Biochemist: Which surface of this Paramormyrops kingsleyae peptidylprolyl isomerase does the antibody Fv cover?

Target: DTVVLQDLALGEGRGVERGDSLEVSYTGYLLQNHVFDSTHGRGKPLRLRLGAGKAVKGLEEGILGLQKGGRRLLVVPPCLGYGSQGIPNLVPANSTLIFETSIGLESTSISILHFIHLLDAFIQSILW

Starting Fv: VH: EVQLVQSGAEVKKPGESLKISCKGSGYDFAKLPVGWVRQMPGKGLEWMGIIKALYNLIRYSPSFQGQVTISADKSISTAYLQWSSLKASDTAMYYCARTSDNPTTLALWGRGTLVTVSS VL: QSVLTQPPSVSGAPGQRVTISCTGSSSNIGGGNEVHWYQQLPGTAPKLLIYGNNKRPSGVPDRFSGSKSGTSASLAITGLQAEDEADYYCQSNEDTYGPNLVFGTGTKVTVL

Modelled complex:
């Protein structure tokens, strides 16, 4: 099983490779447009070494090749996410995850609710 | 051989629960949606809903939302349709059908599971 | 919920041509959604007969043909044979992202 990805904006330079140490900004959604986690809400990006298992497998696989200045949408099947266990009170069992990702700290001023509605319709047409 | 094998006929009483199954073989079960179709005795085909097991992505017909539960276990390539409390009006033939690469086309059909609900 | 309207029955003699209409609305067929057709022989499960308005799966004779125009579709059976006696259903999708299937009311074809 694989992560579905769509670059929303292309960046420049060398893309992320296995073994890189980097900072990733993201917002994570459930299929019903519920945000379950966001680095933007915490005010700092996630620091990770790619391949060390700190983030769900689908996030780590999905950001391979992502460039600075780029934005990427990821659709992560449950087997590459939190699986049948989920996260109690936060991510139900067998949840598909959607991530909007970028490298480093990124500020976005576009209405998240409006974006989520447009994104949901687009993702629903792709995932089937 | 590519096929859908449905569980056997059921005779139940009103108020009982039921879970019927549809096992897909000969293809990558998780990647192609499986739909459920009801046919009441002497009546036409009614779409109930559909599941893509890879994403646990489920859509119900408005007529069946809240009336049944559709689920799947991709580890055993099986889709399910279940009722928490059967009614006599649930008496029908229930087909599962797998889509083609076009998720609106039902390309492969099971033989059906006859469910009879009577007191 | 909408439904696609079909005549309850049509009949023809062996060798003749019969047609089955399938009438939808702007919210399904008229929204650019494809029409598929299924044949259900007596006592059997449905099988796909026509997909994508006018395409035949392998094994379906070329005497079965489909078309779509506006909010309606049509299935034609030429060279009608006794084994064509069955129920026929059209099916389309509501104009939504992803599957939201709608079946026709069904047509019984009788061979005289």
């Amino acid at each position: 099983d694989t992560v579905v990805l769509q670059d929303l904006a292309l960046g420049e330079g060398r893309g992320v490779e296995r073994g890189d140490s980097l900072e990733v900004s993201y917002t994570g959604y459930l299929l019903q447009n519920h945000v379950f986690d966001s680095t933007h809400g915490r005010g700092k990006p996630l620091r990770l070494r790619l391949g060390a298992g700190k983030a769900v497998k689908g996030l780590e696989e999905g950001i391979l090749g992502l460039q600075k200045g780029g934005r990427r949408l990821l659709v992560v099947p449950p087997c590459l996410g939190y699986g049948s266990q989920g996260i109690p009170n936060l991510v139900p069992a067998n949840s598909t995850l959607i991530f909007e990702t970028s490298i480093g700290l990124e500020s976005t001023s576009i209405s998240i609710l409006h974006f989520i509605h447009l994104l949901d319709a687009f993702i629903q047409s792709i995932l089937w | 051989e590519v096929q859908l094998v449905q569980s056997g006929a059921e005779v139940k009483k009103p108020g009982e629960s039921l879970k019927i199954s549809c096992k897909g073989s000969g293809y990558d079960f998780a990647k192609l949606p499986v739909g459920w179709v009801r046919q009441m005795p002497g009546k036409g085909l009614e779409w109930m809903g559909i599941i893509k097991a890879l994403y646990n992505l489920i859509r119900y017909s408005p007529s069946f939302q809240g009336q049944v539960t559709i689920s799947a276990d991709k580890s055993i390539s099986t889709a399910y349709l279940q009722w928490s409390s059967l009614k006599a009006s649930d008496t029908a033939m229930y087909y599962c059908a797998r889509t083609s690469d076009n998720p609106t086309t039902l390309a492969l059909w099971g033989r059906g599971t006859l469910v009879t609900v009577s007191s | 919920q909408s439904v696609l309207t079909q005549p309850p029955s049509v009949s023809g003699a062996p060798g003749q041509r019969v047609t089955i209409s399938c009438t939808g609305s702007s919210s399904n067929i008229g929204g650019g959604n494809e029409v598929h057709w299924y044949q259900q022989l007596p006592g059997t499960a449905p099988k796909l007969l026509i997909y994508g308005n006018n395409k035949r799966p392998s094994g379906v004779p070329d005497r079965f043909s489909g078309s779509k125009s506006g909010t309606s579709a049509s299935l034609a059976i030429t060279g009608l044979q006794a084994e064509d006696e069955a129920d026929y259903y059209c099916q389309s999708n509501e104009d939504t992202y992803g599957p939201n299937l709608v079946f026709g009311t069904g047509t019984k074809v009788t061979v005289l």

Structural biologist: Both ends of the target chain and nearby strands and loops, with several antibody side chains surrounding the target's Trp128. Numbering is sequential along each chain. All structures and binding changes are computed, with no measurement to confirm them.

Biochemist: What about tryptophan in place of heavy-chain Pro33 and valine in place of light-chain Pro99?

Structural biologist: Both prolines rest against target Trp128. The variant underperforms in silico and cannot be placed reliably. Their compact rings may suit the space around that indole.

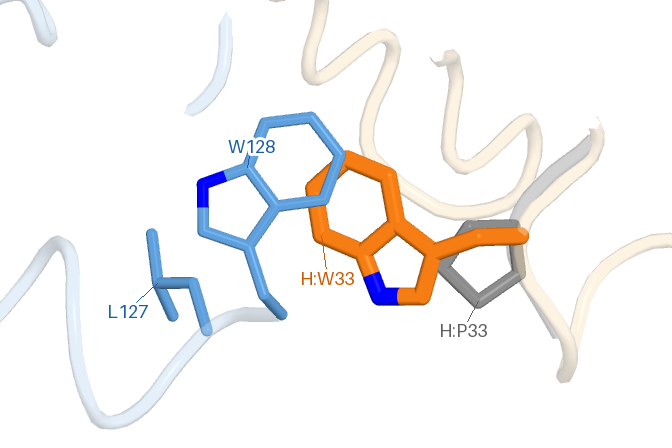
Tryptophan in place of heavy-chain Pro33, overlaid on the incumbent's pose near target Leu127 and Trp128 (old side chain gray, new orange, target blue). Dashes in these pictures mark polar contacts in a single prediction; the text goes by what most predictions agree on, which may be fewer bonds.

Biochemist: Lysine in place of heavy-chain Leu32 and threonine in place of heavy-chain Ser100?

Structural biologist: Neither original steadily touches the target. The pair is predicted to be tolerated, leaving binding about unchanged. The replacements make no lasting contact either, and the starting design remains the incumbent.

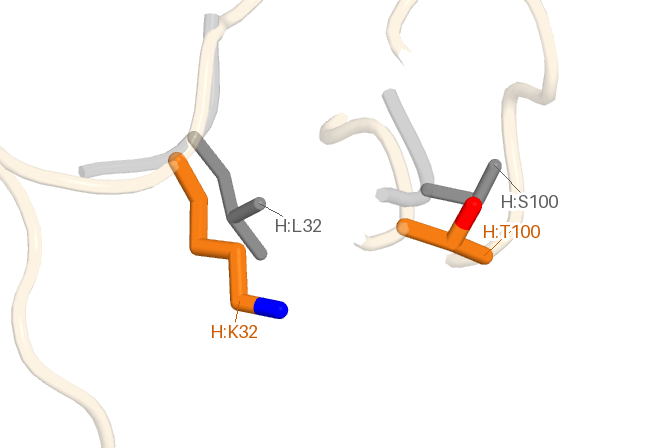
Heavy-chain Lys32 and Thr100 mutations, with no target residue close enough to show.

Biochemist: Threonine, leucine and isoleucine in place of heavy-chain Tyr55, Arg59 and Pro103, plus glutamate in place of light-chain Gly98?

Structural biologist: Tyr55 lies against target Val75, Pro77, Thr96 and Leu127. Arg59 and Pro103 meet target Trp128, which Gly98 grazes. This set is predicted to weaken binding. Its placement is uncertain, but losing the aromatic ring may contribute.

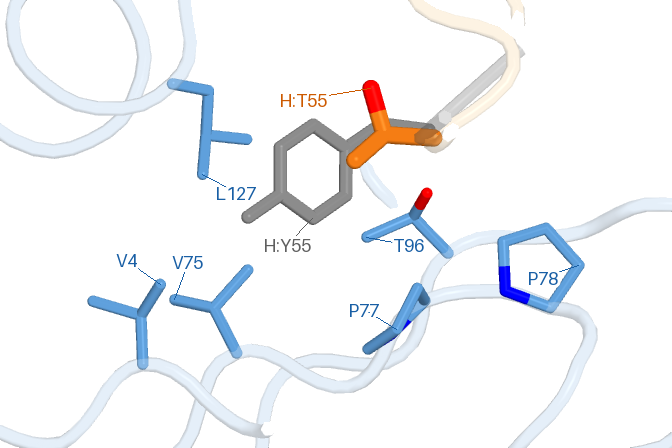
Heavy-chain Thr55 mutation, overlaid on the incumbent's pose near target Val75, Pro77 and Thr96.

Biochemist: Phenylalanine in place of heavy-chain Tyr55 and aspartate in place of light-chain Asn100?

Structural biologist: Tyr55 also hydrogen-bonds through its backbone to target Thr96, while Asn100 has no stable target partner. The pair is predicted to be damaging. Without a dependable pose, I cannot separate the lost hydroxyl from the added charge.

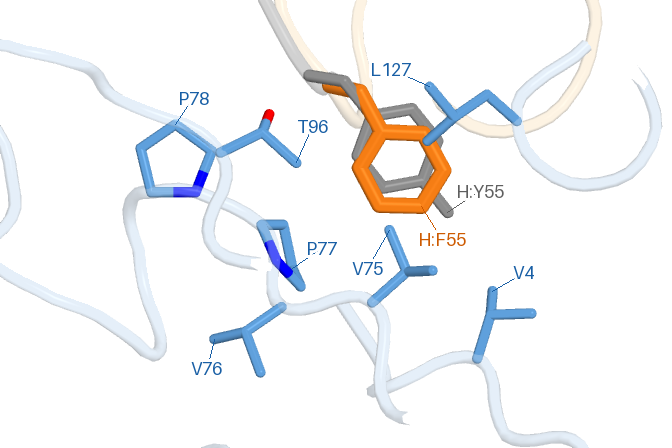
Heavy-chain Phe55 mutation near target Val75, Pro77 and Leu127.

Biochemist: Serine and tryptophan in place of heavy-chain Ile50 and Ile51, with glutamates in place of its Leu54 and Tyr55?

Structural biologist: Ile50 contacts target Trp128, Ile51 brushes it, Leu54 meets target Asp1, and Tyr55 covers the largely nonpolar patch. In silico, the variant underperforms. No clear pose emerges; burying charge on that patch is plausibly costly.

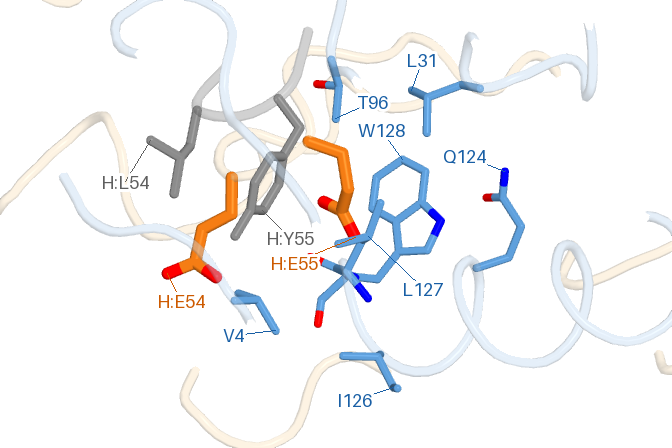
Heavy-chain Glu54 and Glu55 mutations, overlaid on the incumbent's pose near target Val4, Thr96 and Leu127.

Biochemist: Tryptophan and isoleucine in place of heavy-chain Tyr55 and Leu57?

Structural biologist: Beside Tyr55's patch, Leu57 touches target Leu127 and Trp128. The pair is predicted to strengthen binding and is carried forward. Ile57 keeps those contacts, while Trp55 adds target Val4, Val76 and a hydrogen bond to Leu127's backbone. Heavy-chain Lys52 gains one to Trp128's backbone. The broader indole probably helps, though neither mutation appears alone.

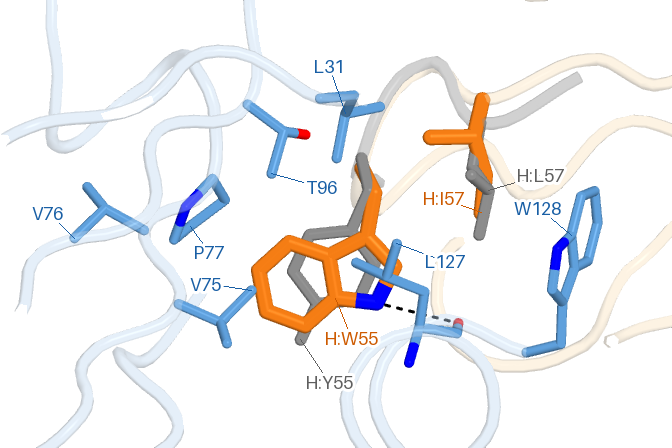
Heavy-chain Trp55 and Ile57 mutations near target Val76, Leu127 and Trp128.

Biochemist: Phenylalanine and tyrosine in place of heavy-chain Ile57 and Arg59?

Structural biologist: Both originals flank target Trp128, and Arg59 hydrogen-bonds to target Gln124. The mutations are predicted to be severely damaging. The pose is unresolved, but two added rings might crowd Trp128.

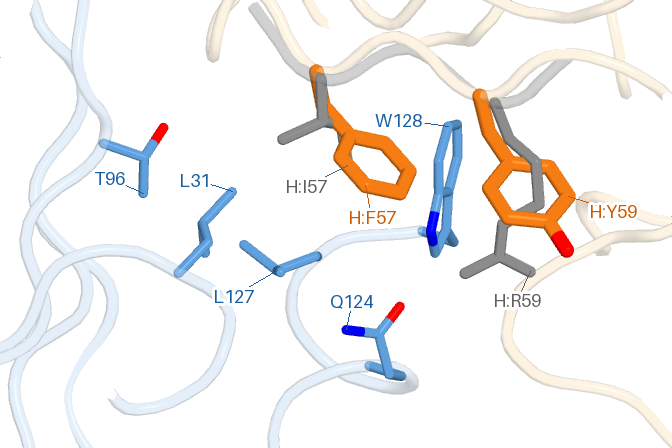
Heavy-chain Phe57 and Tyr59 mutations, overlaid on the incumbent's pose near target Gln124 and Trp128.

Biochemist: Tyrosine in place of heavy-chain Leu54 and asparagine in place of light-chain Thr96?

Structural biologist: Leu54 touches target Asp1; the threonine makes no consistent contact. This variant outperforms in silico and becomes the incumbent. Tyr54 retains Asp1, reaches target Pro77 and hydrogen-bonds to target Thr2's backbone. Its ring and hydroxyl are the likelier explanation, since Asn96 stays unengaged.

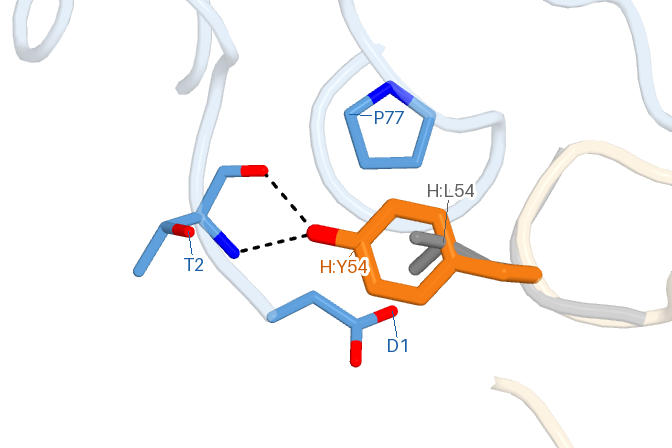
Heavy-chain Tyr54 mutation near target Asp1, Thr2 and Pro77.

Biochemist: Leucine, phenylalanine, aspartate and leucine in place of heavy-chain Tyr54, Trp55, Asn56 and Ile57?

Structural biologist: That stretch bridges the target's two ends, with Asn56 hydrogen-bonding to target Asn94's backbone. The set is predicted to weaken binding greatly. No trustworthy pose results, though smaller side chains at 54 and 55 may sacrifice packing and hydrogen bonds.

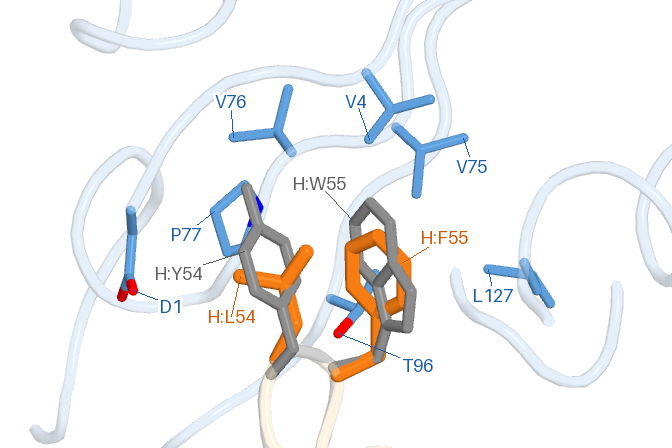
Heavy-chain Leu54 and Phe55 mutations near target Asp1, Val4 and Pro77.

Biochemist: Alanine and arginine in place of heavy-chain Ile51 and Ile58?

Structural biologist: Both isoleucines only skim target Trp128. The pair is predicted to be advantageous and is kept. The replacements are equally peripheral, so the contacts do not explain the gain.

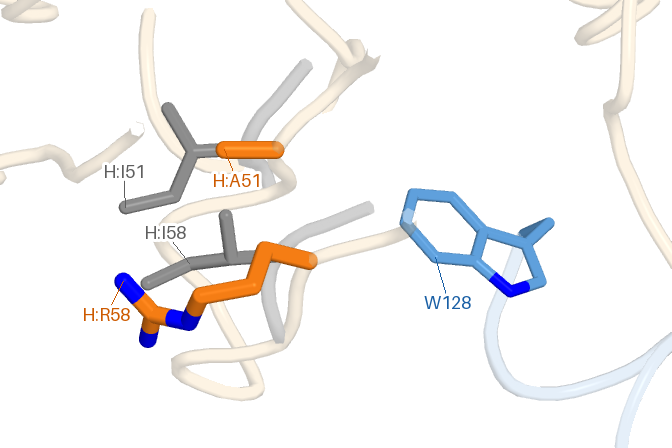
Heavy-chain Ala51 and Arg58 mutations near target Trp128.

Biochemist: Leucine and phenylalanine in place of heavy-chain Tyr54 and Trp55, on their own?

Structural biologist: Both existing rings touch target Pro77 and hydrogen-bond to the target backbone. The variant underperforms in silico by a wide margin. These positions lose their bonds to target Thr2 and Leu127 and their packing against Asp1, Val4 and Val76. New hydrogen bonds from heavy-chain Lys52 and Arg59 apparently cannot compensate.

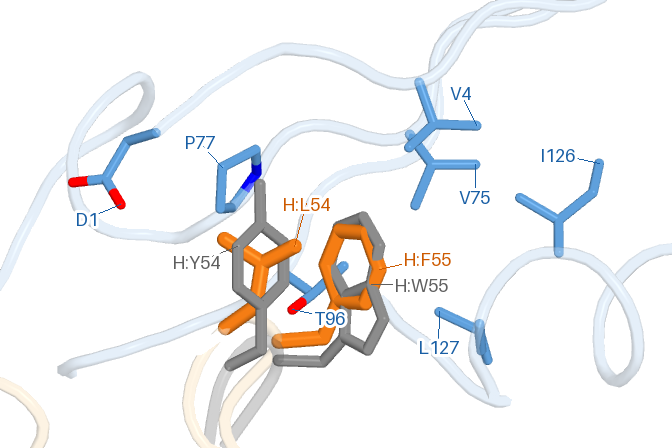
Heavy-chain Leu54 and Phe55 mutations near target Asp1, Pro77 and Leu127.

Biochemist: Leucine and methionine in place of heavy-chain Lys52 and Trp55?

Structural biologist: Both originals hydrogen-bond to target Leu127's backbone, and Lys52 lies along target Trp128. These mutations are predicted to be highly damaging. The arrangement is uncertain, but neither new side chain can donate those bonds, which may explain it.

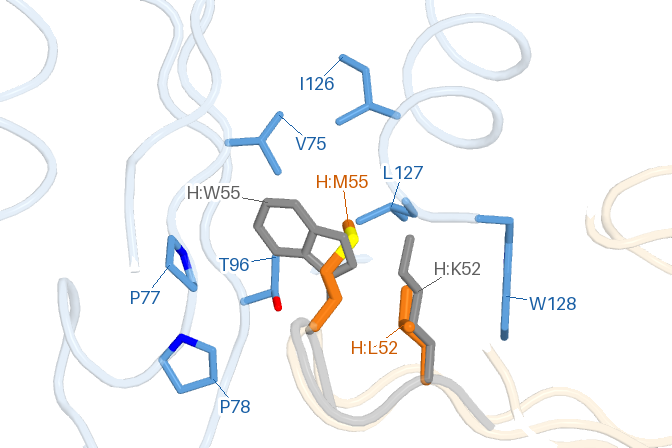
Heavy-chain Leu52 and Met55 mutations, overlaid on the incumbent's pose near target Leu127 and Trp128.

Biochemist: Threonine and serine in place of heavy-chain Ser100 and Asp101, with lysine and leucine in place of light-chain Tyr97 and Gly98?

Structural biologist: The heavy-chain pair lacks persistent contacts. Tyr97 meets target Ala121 and Gln124, while Gly98 grazes Gln124 and Trp128. Together the mutations are predicted to strengthen binding, and all are retained. Only Leu98 now engages steadily, against Gln124. Its added bulk may offset the lost tyrosine, but no single mutation can take the credit.

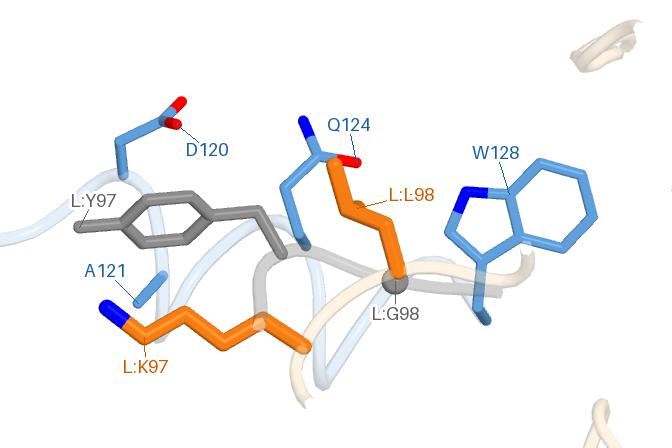
Light-chain Lys97 and Leu98 mutations near target Ala121 and Gln124.

Biochemist: Tryptophan, valine, alanine and serine in place of heavy-chain Ile50, Ile57, Arg58 and Pro103?

Structural biologist: All border target Trp128, Arg58 only marginally. This variant underperforms sharply in silico and has no convincing pose. Adding bulk at one position while trimming others may distort the indole's cradle.

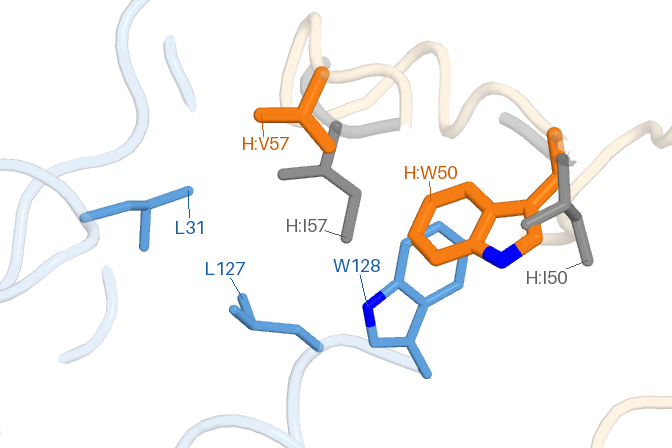
Heavy-chain Trp50 and Val57 mutations, overlaid on the incumbent's pose near target Leu127 and Trp128.

Biochemist: Which design is best overall?

Structural biologist: The one carrying heavy-chain Ala51, Tyr54, Trp55, Ile57, Arg58, Thr100 and Ser101, with light-chain Asn96, Lys97 and Leu98. It far outperforms the start in silico, with a confidently modelled interface.

Its sequence: VH: EVQLVQSGAEVKKPGESLKISCKGSGYDFAKLPVGWVRQMPGKGLEWMGIAKAYWNIRRYSPSFQGQVTISADKSISTAYLQWSSLKASDTAMYYCARTTSNPTTLALWGRGTLVTVSS VL: QSVLTQPPSVSGAPGQRVTISCTGSSSNIGGGNEVHWYQQLPGTAPKLLIYGNNKRPSGVPDRFSGSKSGTSASLAITGLQAEDEADYYCQSNEDNKLPNLVFGTGTKVTVL

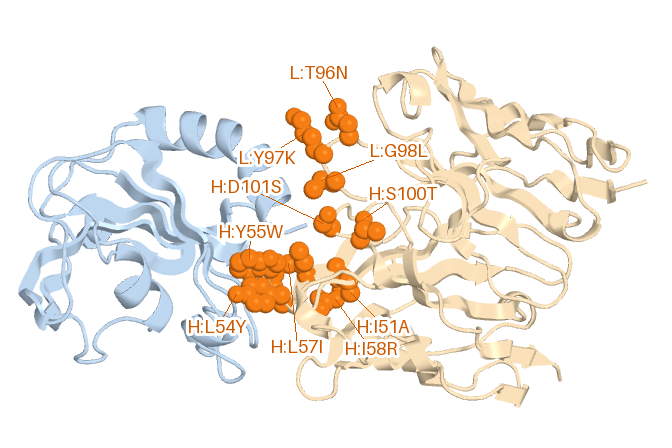
The final complex, with target pale blue, binder pale orange and mutated side chains as orange spheres.

Biochemist: So what does this target want from a binder?

Structural biologist: The predictions favor aromatics that both pack and hydrogen-bond: tyrosine at heavy-chain 54 by the target's N-terminus, and tryptophan at 55 on the nonpolar patch. They favor cradling target Trp128 with compact nonpolar side chains, namely heavy-chain Pro33, Ile50, Ile57 and Pro103 and light-chain Pro99, alongside the long heavy-chain Lys52 and Arg59.

The best model also keeps hydrogen bonds from heavy-chain Lys52 and Asn56 to the target backbone, a salt bridge from heavy-chain Lys74 to target Asp1, and light-chain Leu98 against target Gln124. Judging from combined mutations, the predictions disfavor extra rings around Trp128, smaller or acidic residues at heavy-chain 54 and 55, and losing the donors to Leu127's backbone.